Changing an antibody Fv against a cyanobacterial SPOR domain

The target was a SPOR domain-containing protein from Cyanobacteriota: MTYRDRLMPWAVARLLPNNLQWVIIGRYRTKSDAEGNLNWWRRNVPDTQFEVVWDLPNSTDREG

The starting Fv, with VH and VL each numbered sequentially, was: VH: EVQLVESGGGLVQPGRSLKLSCLASGSNFENAVMKWIRQAPGKGLEWVASISASSTYIYYADTVKGRFTISRDNARNTLYLQMTSLRSEDTALYYCAALAFGKGGTAEEFWGPGTVVTVSS VL: EIVLTQSPTTMAASPGEKVTLNCLASSSVEDITWYQQKSGASPKLWIYGTSNLASGVPNRFSGSGSGTSYSLAISSMEAEDVATYYCLHKDSGGPLTFGAGTKLELK

The predicted pose of the binder on its target:
């Protein structure tokens, strides 16, 4: 995770074909930007599951 | 990197059939959304058909519904377009395109050089 | 059915000039994708989801818009930007629609 990534806490994640692992495919400064990109991916790649997540390291979130 | 090469184009009479192929090399054909796009001489782009990675989602332009069938063979990394009842309006350069996940989570789309279909009496 | 109207049909710009290409949808759409096609070459994905630059696209390009009105802008025209630009809409029901294209030339 780069310093720039910490300024963009909203992420779009995709579920890998194994249905067990999620990978981050984009980071955004605002939830609105993340949701817009989520909608684009869902329309264009309908076989794959995508979600918007908050993804920044802190002590509480790391244990979740 | 994905490389796409279309084949199967040619000169055919109206009402005949032709099957196009698009062979992918490189990585991850099985995860790509595949499309056929055509471009008539001196004209703009026209979408023809799309097929999702699993073949569960298949879509056609109204101009080709009932005449064209898109399919894919993920084991052979090949996309197909079966064209029947061809018309002069189907004359075009036919491109194969693959939508994939790019570096850093961006979208990336690869295109072949196209194969020419000419429908003329 | 959504119709995309691109304007102008042809545009010329000098090196360093700001360029704006327009795409008007016949009814409200969720986003617009842009393609670049150089003469004799296959199209390239250029901007997707209205404002996201595709891989390898220079930062002088930007996309914006909402509802029915969308644009592609070049902050400073370069010779390599000579191409035809197409906007595209993907319907939630699956169909894709291209605009007729704007040909961008060097003045």
């Amino acid at each position: 995770m780069t310093y720039r990534d910490r300024l963009m806490p909203w992420a779009v994640a995709r579920l890998l074909p194994n249905n067990l692992q999620w990978v981050i495919i984009g980071r955004y400064r605002t939830k609105s930007d993340a949701e817009g990109n989520l909608n684009w991916w869902r329309r264009n790649v309908p076989d794959t599951q995508f979600e918007v997540v908050w993804d920044l390291p802190n002590s509480t979130d790391r244990e979740g | 990197e994905v490389q796409l090469v279309e084949s199967g184009g040619g000169l055919v009479q109206p009402g005949r059939s032709l099957k196009l192929s698009c062979l992918a090399s490189g990585s991850n054909f099985e995860n790509a959304v595949m499309k056929w796009i055509r471009q008539a001489p001196g004209k703009g782009l026209e979408w023809v058909a799309s097929i999702s990675a699993s073949s569960t989602y298949i879509y056609y332009a109204d101009t080709v519904k009932g005449r064209f069938t898109i399919s894919r063979d993920n084991a052979r990394n090949t996309l197909y377009l079966q064209m029947t009842s061809l018309r002069s309006e189907d004359t075009a350069l036919y491109y194969c395109a693959a939508l994939a996940f790019g570096k850093g989570g961006t979208a990336e789309e690869f295109w072949g050089p196209g194969t020419v279909v000419t429908v003329s009496s | 059915e959504i119709v995309l109207t691109q304007s102008p049909t042809t545009m010329a710009a000098s090196p360093g000039e700001k360029v704006t290409l327009n795409c008007l949808a016949s009814s409200s759409v969720e986003d617009i994708t842009w393609y670049q096609q150089k003469s004799g070459a296959s199209p390239k994905l250029w901007i997707y989801g209205t404002s996201n630059l595709a891989s390898g696209v220079p930062n002088r390009f930007s996309g914006s818009g909402s509802g029915t009105s969308y644009s592609l802008a070049i902050s400073s025209m370069e010779a390599e930007d000579v191409a035809t630009y197409y906007c595209l809409h993907k319907d939630s029901g699956g169909p894709l629609t291209f605009g007729a294209g704007t040909k961008l030339e060097l003045k």

All structures and effects on binding described here came from computational prediction, and none from a laboratory test.

In the first step, given VH V33->D, Y57->L, L99->N and G104->D, the binder was predicted to bind worse. No reliable pose emerged. In the starting design, VH V33 had rested on the target's V45, VH Y57 on its P46, and VH L99 on its W40 and N44, while VH G104 grazed its I25. Putting polar groups against this largely nonpolar surface was probably costly, though no single change could be blamed. The starting design remained the template.

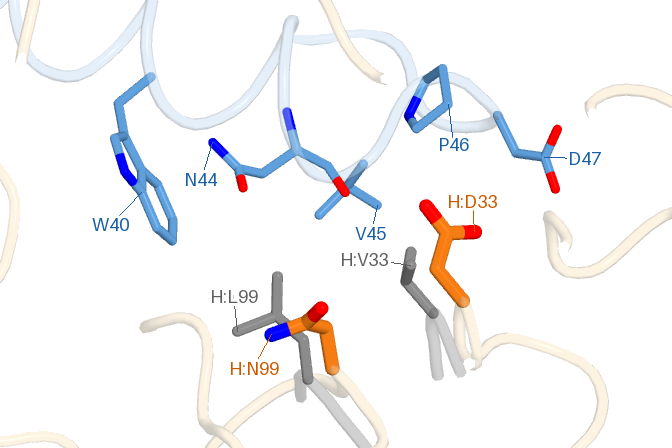
VH L99->N and V33->D laid onto the earlier pose near target W40, N44 and V45, with old side chains gray, new ones orange and target residues blue. Each close-up shows one of several predicted models, with close polar atoms joined by dashes; only those that persist from model to model count as bonds in the text.

The verdict on VH L99->F with VL E30->D, D91->Q and L96->W was improved predicted binding. VH F99 kept the leucine's contacts and also reached target W41 and V45, as a broad ring might on an aromatic patch. Where VL E30 had only brushed target R43, the shorter aspartate formed a salt bridge with it, hydrogen-bonded to N39 and lay against G36. VL Q91 skimmed R43, and VL W96 found no lasting partner. Elsewhere, VL D31 gained packing on target W40, VL Y48 on W41, and VL N52 a hydrogen bond to Y28. All four changes entered the template.

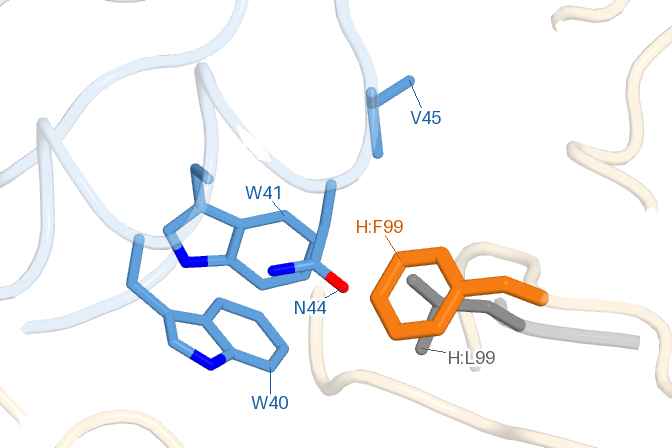
VH L99->F beside target W40, W41, N44 and V45.

Introducing VH F99->Y with VL G49->Q and N52->F sharply lowered predicted binding. The complex could not be placed with confidence. VL G49 had bonded to target N37 through its backbone, and VL N52 to both Y28 and N37. A phenylalanine side chain cannot make such hydrogen bonds, glutamine may have crowded the close approach to N37, and tyrosine brought a hydroxyl to the tryptophan patch. The template was kept.

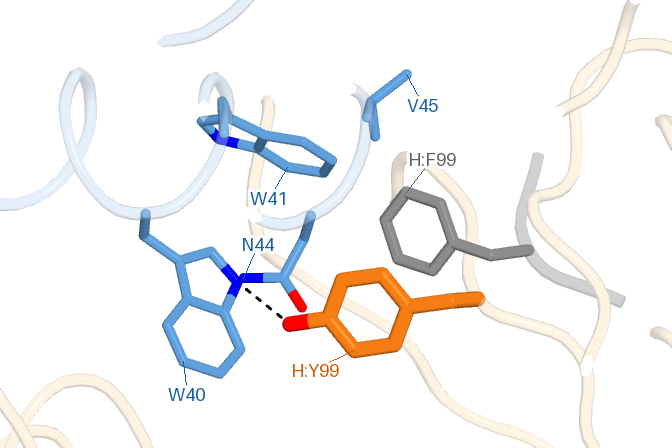
VH F99->Y with target W40, W41, N44 and V45.

With VH F101->R and G105->L plus VL S92->G, the binder was expected to bind far worse. Again there was no dependable pose. VH F101 had lain against target R14, W41, V45 and F50, so arginine would have put a positive charge in a mostly hydrophobic site beside another arginine. VH G105 had sat at the edge of target I25 and W41, perhaps with little room for leucine, and VL S92 had leaned on R43. None of the three was carried forward.

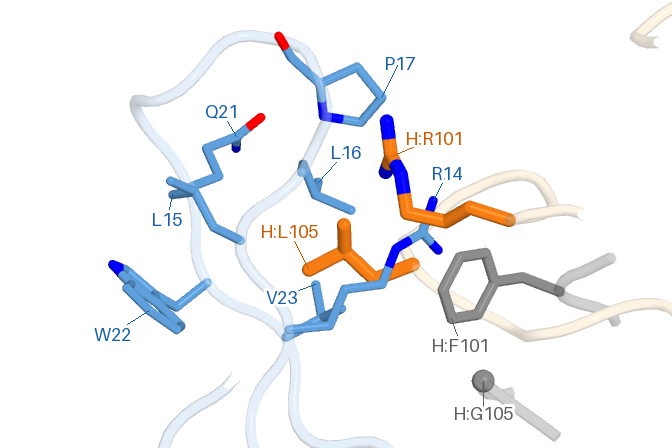
VH F101->R and G105->L laid onto the earlier pose, near target R14, L16 and V23.

For VH G102->S with VL D31->V and Y48->F, the computed verdict was improved binding. VL V31 gave up the aspartate's salt bridge to target R43 but packed against G36 as well as W40. VL F48, a framework residue, met W40 and W41 just as tyrosine had, and VH S102 stayed clear of the target. VH A107 lost its contact with W40, and VL S92 its packing on R43. A less polar surface around the tryptophans may have outweighed these losses, with VL D30 still there to pair with R43. This became the template.

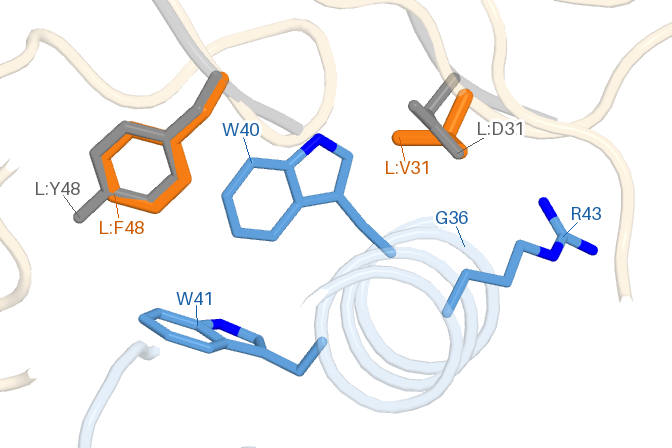
VL D31->V and Y48->F near target G36, W40, W41 and R43.

Introducing VH T56->N and VL K90->P raised predicted binding. The direct contacts did not explain it: VH N56 grazed target D47 as threonine had, and VL P90 kept the lysine's packing and backbone hydrogen bond with R43. The gains lay elsewhere, with VH K35 now bonding to target N44 and VL W96 settling against R43 and N44. Proline may have steadied CDR-L3 while removing a positive charge near R43. Both changes joined the template.

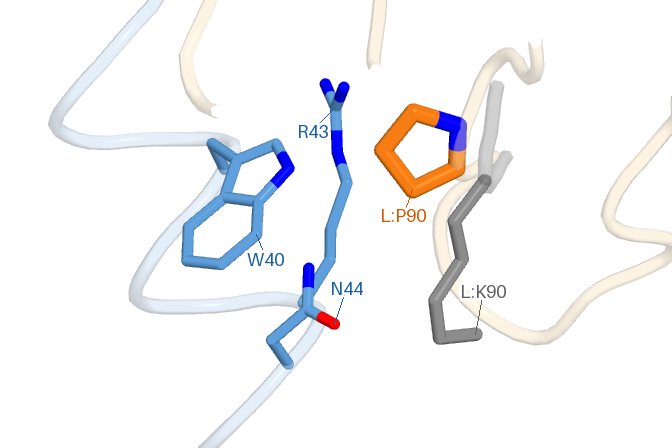
VL K90->P beside target W40, R43 and N44.

Given VH G105->S with VL D30->E and P90->T, the binder was predicted to bind much worse. Its position became uncertain. Glutamate kept the charge at VL 30, but its extra length may have spoiled the aspartate's fit to target N39 and R43. Threonine gave up the proline's rigidity beside R43, and serine added a side chain close to I25 and W41. The template stood.

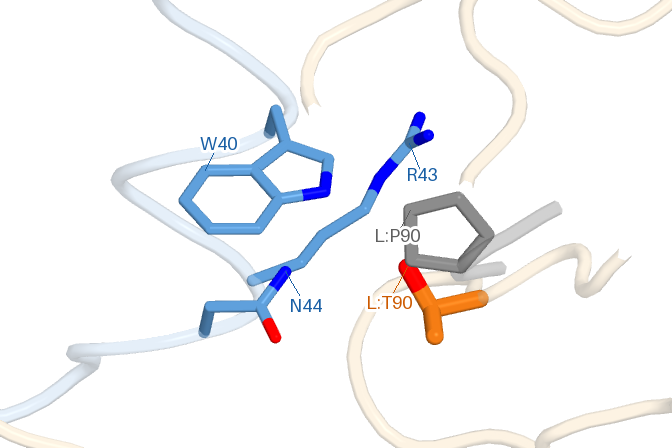
VL P90->T with target W40, R43 and N44.

The verdict on VH A53->E and VL G49->T was greatly reduced predicted binding. VH E53 kept the backbone bond to target D47 but brought its own negative charge up against that aspartate. VL T49 bonded to target N37 and packed on N37 and W40, yet VL F48 lost W41 and VL N52 lost Y28. New packing by VH V33, F99 and A107 did not compensate. Charge repulsion and displaced VL neighbors were both plausible causes, and the pair was dropped.

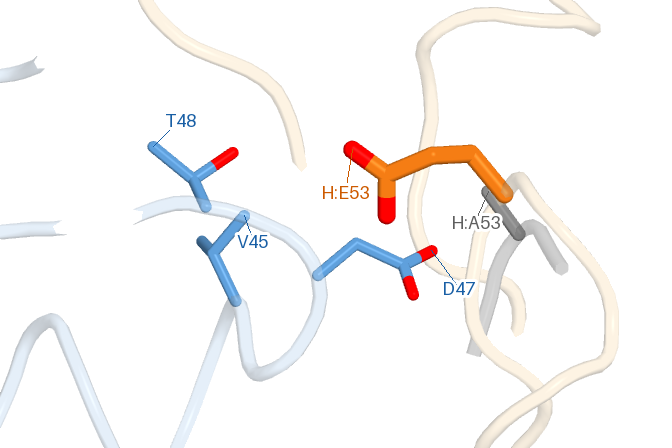
VH A53->E near target V45, D47 and T48.

Introducing VH N56->Y with VL V31->Y, H89->N and S92->R cut predicted binding heavily. No convincing complex formed in the model. VL V31 had fitted against the target helix at G36 and W40, where tyrosine may have been too large. The other three sites had made only glancing contacts, VH N56 with target D47 and VL H89 and S92 with R43, which a new arginine could have repelled. The template did not change.

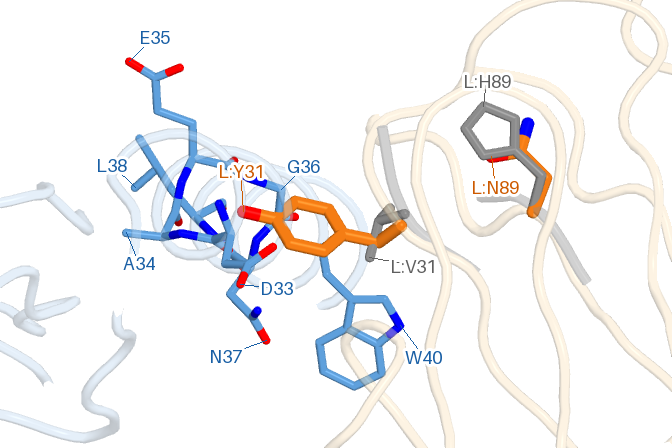
VL V31->Y and H89->N laid onto the earlier pose, near target G36, N37 and W40.

With VH K103->V and VL V31->D and F48->Y, the binder was expected to bind far worse. VL D31 recovered its salt bridge to target R43 but lost G36, and VL Y48 still lay on W40 and W41. VH V103 lost the lysine's faint contacts with R14, V23 and I25. Although VH V33 gained packing on target V45, VL P90 and W96 both stopped packing on R43. The extra salt bridge was evidently not enough, consistent with a preference for nonpolar residues around W40. The template was retained.

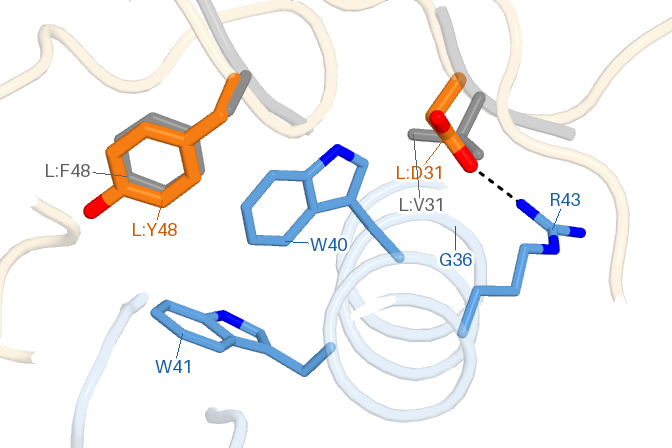
VL V31->D and F48->Y beside target G36, W40, W41 and R43.

For VH A53->N and F99->V with VL D30->Y and G49->N, the modelled verdict was reduced binding. The Fv adopted a different pose. VH N53 lay on target E51 instead of bonding to D47, VH V99 left the tryptophans for L20, and VL N49 traded N37 for N18 and Q21. VL Y30 had no stable contact. Losing the ring and the charge that had gripped the helix probably helped release the original site. These changes were discarded.

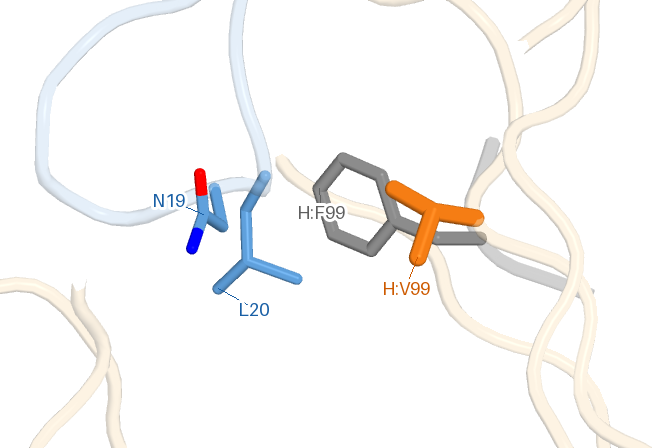
VH F99->V near target N19 and L20, with the old binder laid onto the new pose.

Introducing VH Y57->F and K103->V with VL D30->E and F48->Y strongly lowered predicted binding. There was no trustworthy pose to inspect. VH Y57 had covered target P46 and D47, and phenylalanine removed only its hydroxyl. The other three changes had each appeared in an earlier losing step. VL E30 and Y48 had also been in the starting design, which did have a pose, so neither ruled one out by itself. The template stayed.

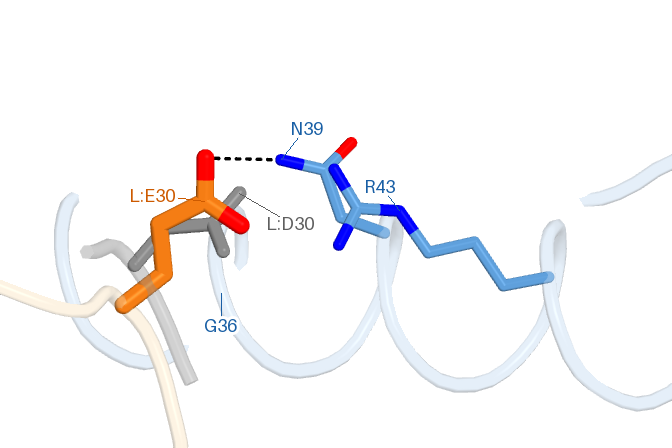
VL D30->E with target G36, N39 and R43.

Given VH F99->Y and K103->T, the binder was predicted to bind much worse. VH Y99 touched target W40 and N44 but lost the phenylalanine's contacts with W41 and V45, and VL N52 no longer packed on Y28. VH T103 skimmed R14, V23 and I25 just as lysine had. That pointed to the hydroxyl unseating the ring, although losing the lysine could also have mattered. Neither change was kept.

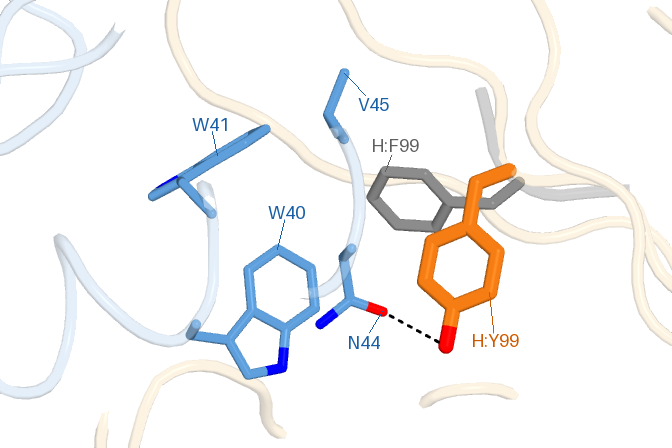
VH F99->Y beside target W40, W41, N44 and V45.

The verdict on VH A53->P and G105->S with VL F48->Y and W96->Q was far weaker predicted binding. The pose could not be resolved. Proline has no backbone NH, so it probably could not keep the bond from VH 53 to target D47. Glutamine removed the broad ring of VL W96 from R43 and N44, and the other two changes each added a hydroxyl near W41. The template was unchanged.

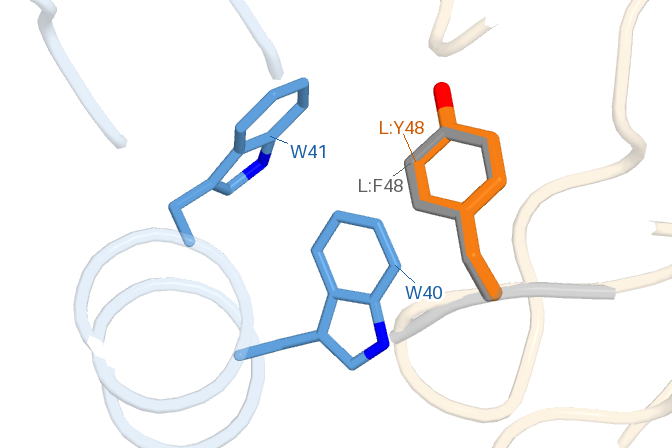
VL F48->Y with target W40 and W41.

Introducing VH F101->Y and G104->P with VL F48->G and G49->L lowered predicted binding steeply. No firm pose was found. Glycine stripped away the VL ring that had covered target W40 and W41, while leucine added bulk next to N37. Tyrosine put a hydroxyl into the site formed by target R14, W41 and V45, and proline may have distorted CDR-H3 near I25. The template held.

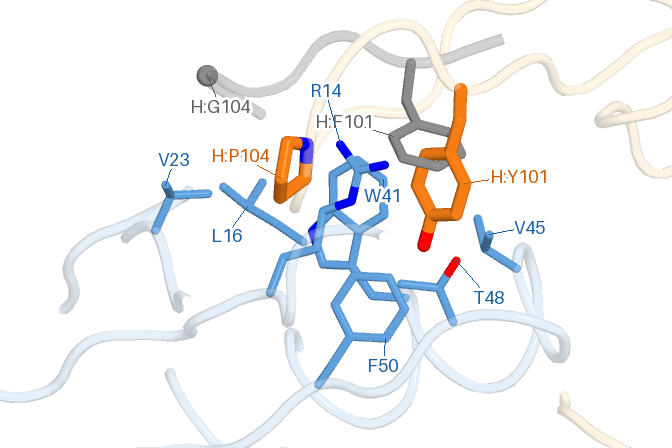
VH F101->Y and G104->P laid onto the earlier pose, near target R14, W41, V45 and F50.

The best design was the template from the sixth step, with a confidently modelled interface and far better predicted binding than the start. It carried VH T56->N, L99->F and G102->S, and VL E30->D, D31->V, Y48->F, K90->P, D91->Q and L96->W.

Its sequence was: VH: EVQLVESGGGLVQPGRSLKLSCLASGSNFENAVMKWIRQAPGKGLEWVASISASSNYIYYADTVKGRFTISRDNARNTLYLQMTSLRSEDTALYYCAAFAFSKGGTAEEFWGPGTVVTVSS VL: EIVLTQSPTTMAASPGEKVTLNCLASSSVDVITWYQQKSGASPKLWIFGTSNLASGVPNRFSGSGSGTSYSLAISSMEAEDVATYYCLHPQSGGPWTFGAGTKLELK

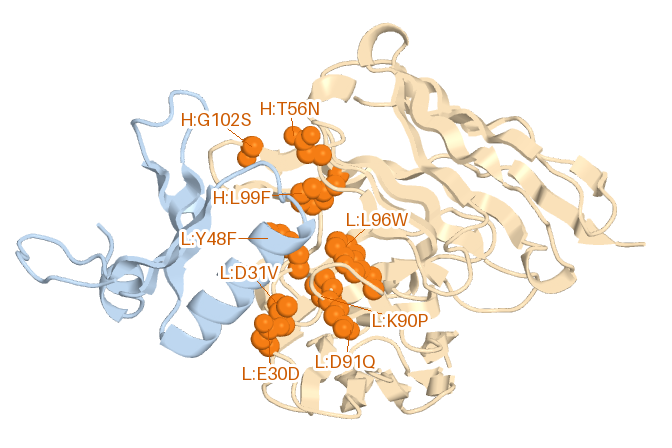
The final complex, with the target pale blue, the binder pale orange and side chains that differ from the start as orange spheres.

Since the changes came in groups, the preferences at single positions remained inferences. The predictions favored a nonpolar cover for target W40, W41 and V45, made of phenylalanines at VH 99, VH 101 and VL 48 and a compact valine at VL 31. Target R43 was best met by aspartate at VL 30, which also bonded to N39, and by proline at VL 90 and tryptophan at VL 96. Hydrogen bonds surrounded this core: VH K35 to target N44, VL T33 to W40, VL G49 to N37, and VL N52 to N37 and Y28. Target D47 was held by the small VH S52, A53 and S54, with VH Y57 lying over it and P46.

The predictions disfavored designs that added hydroxyls or charges to the nonpolar cover, shrank its rings, placed like charges near target D47 or R43, or replaced the glycines at VL 49, VH 104 and VH 105.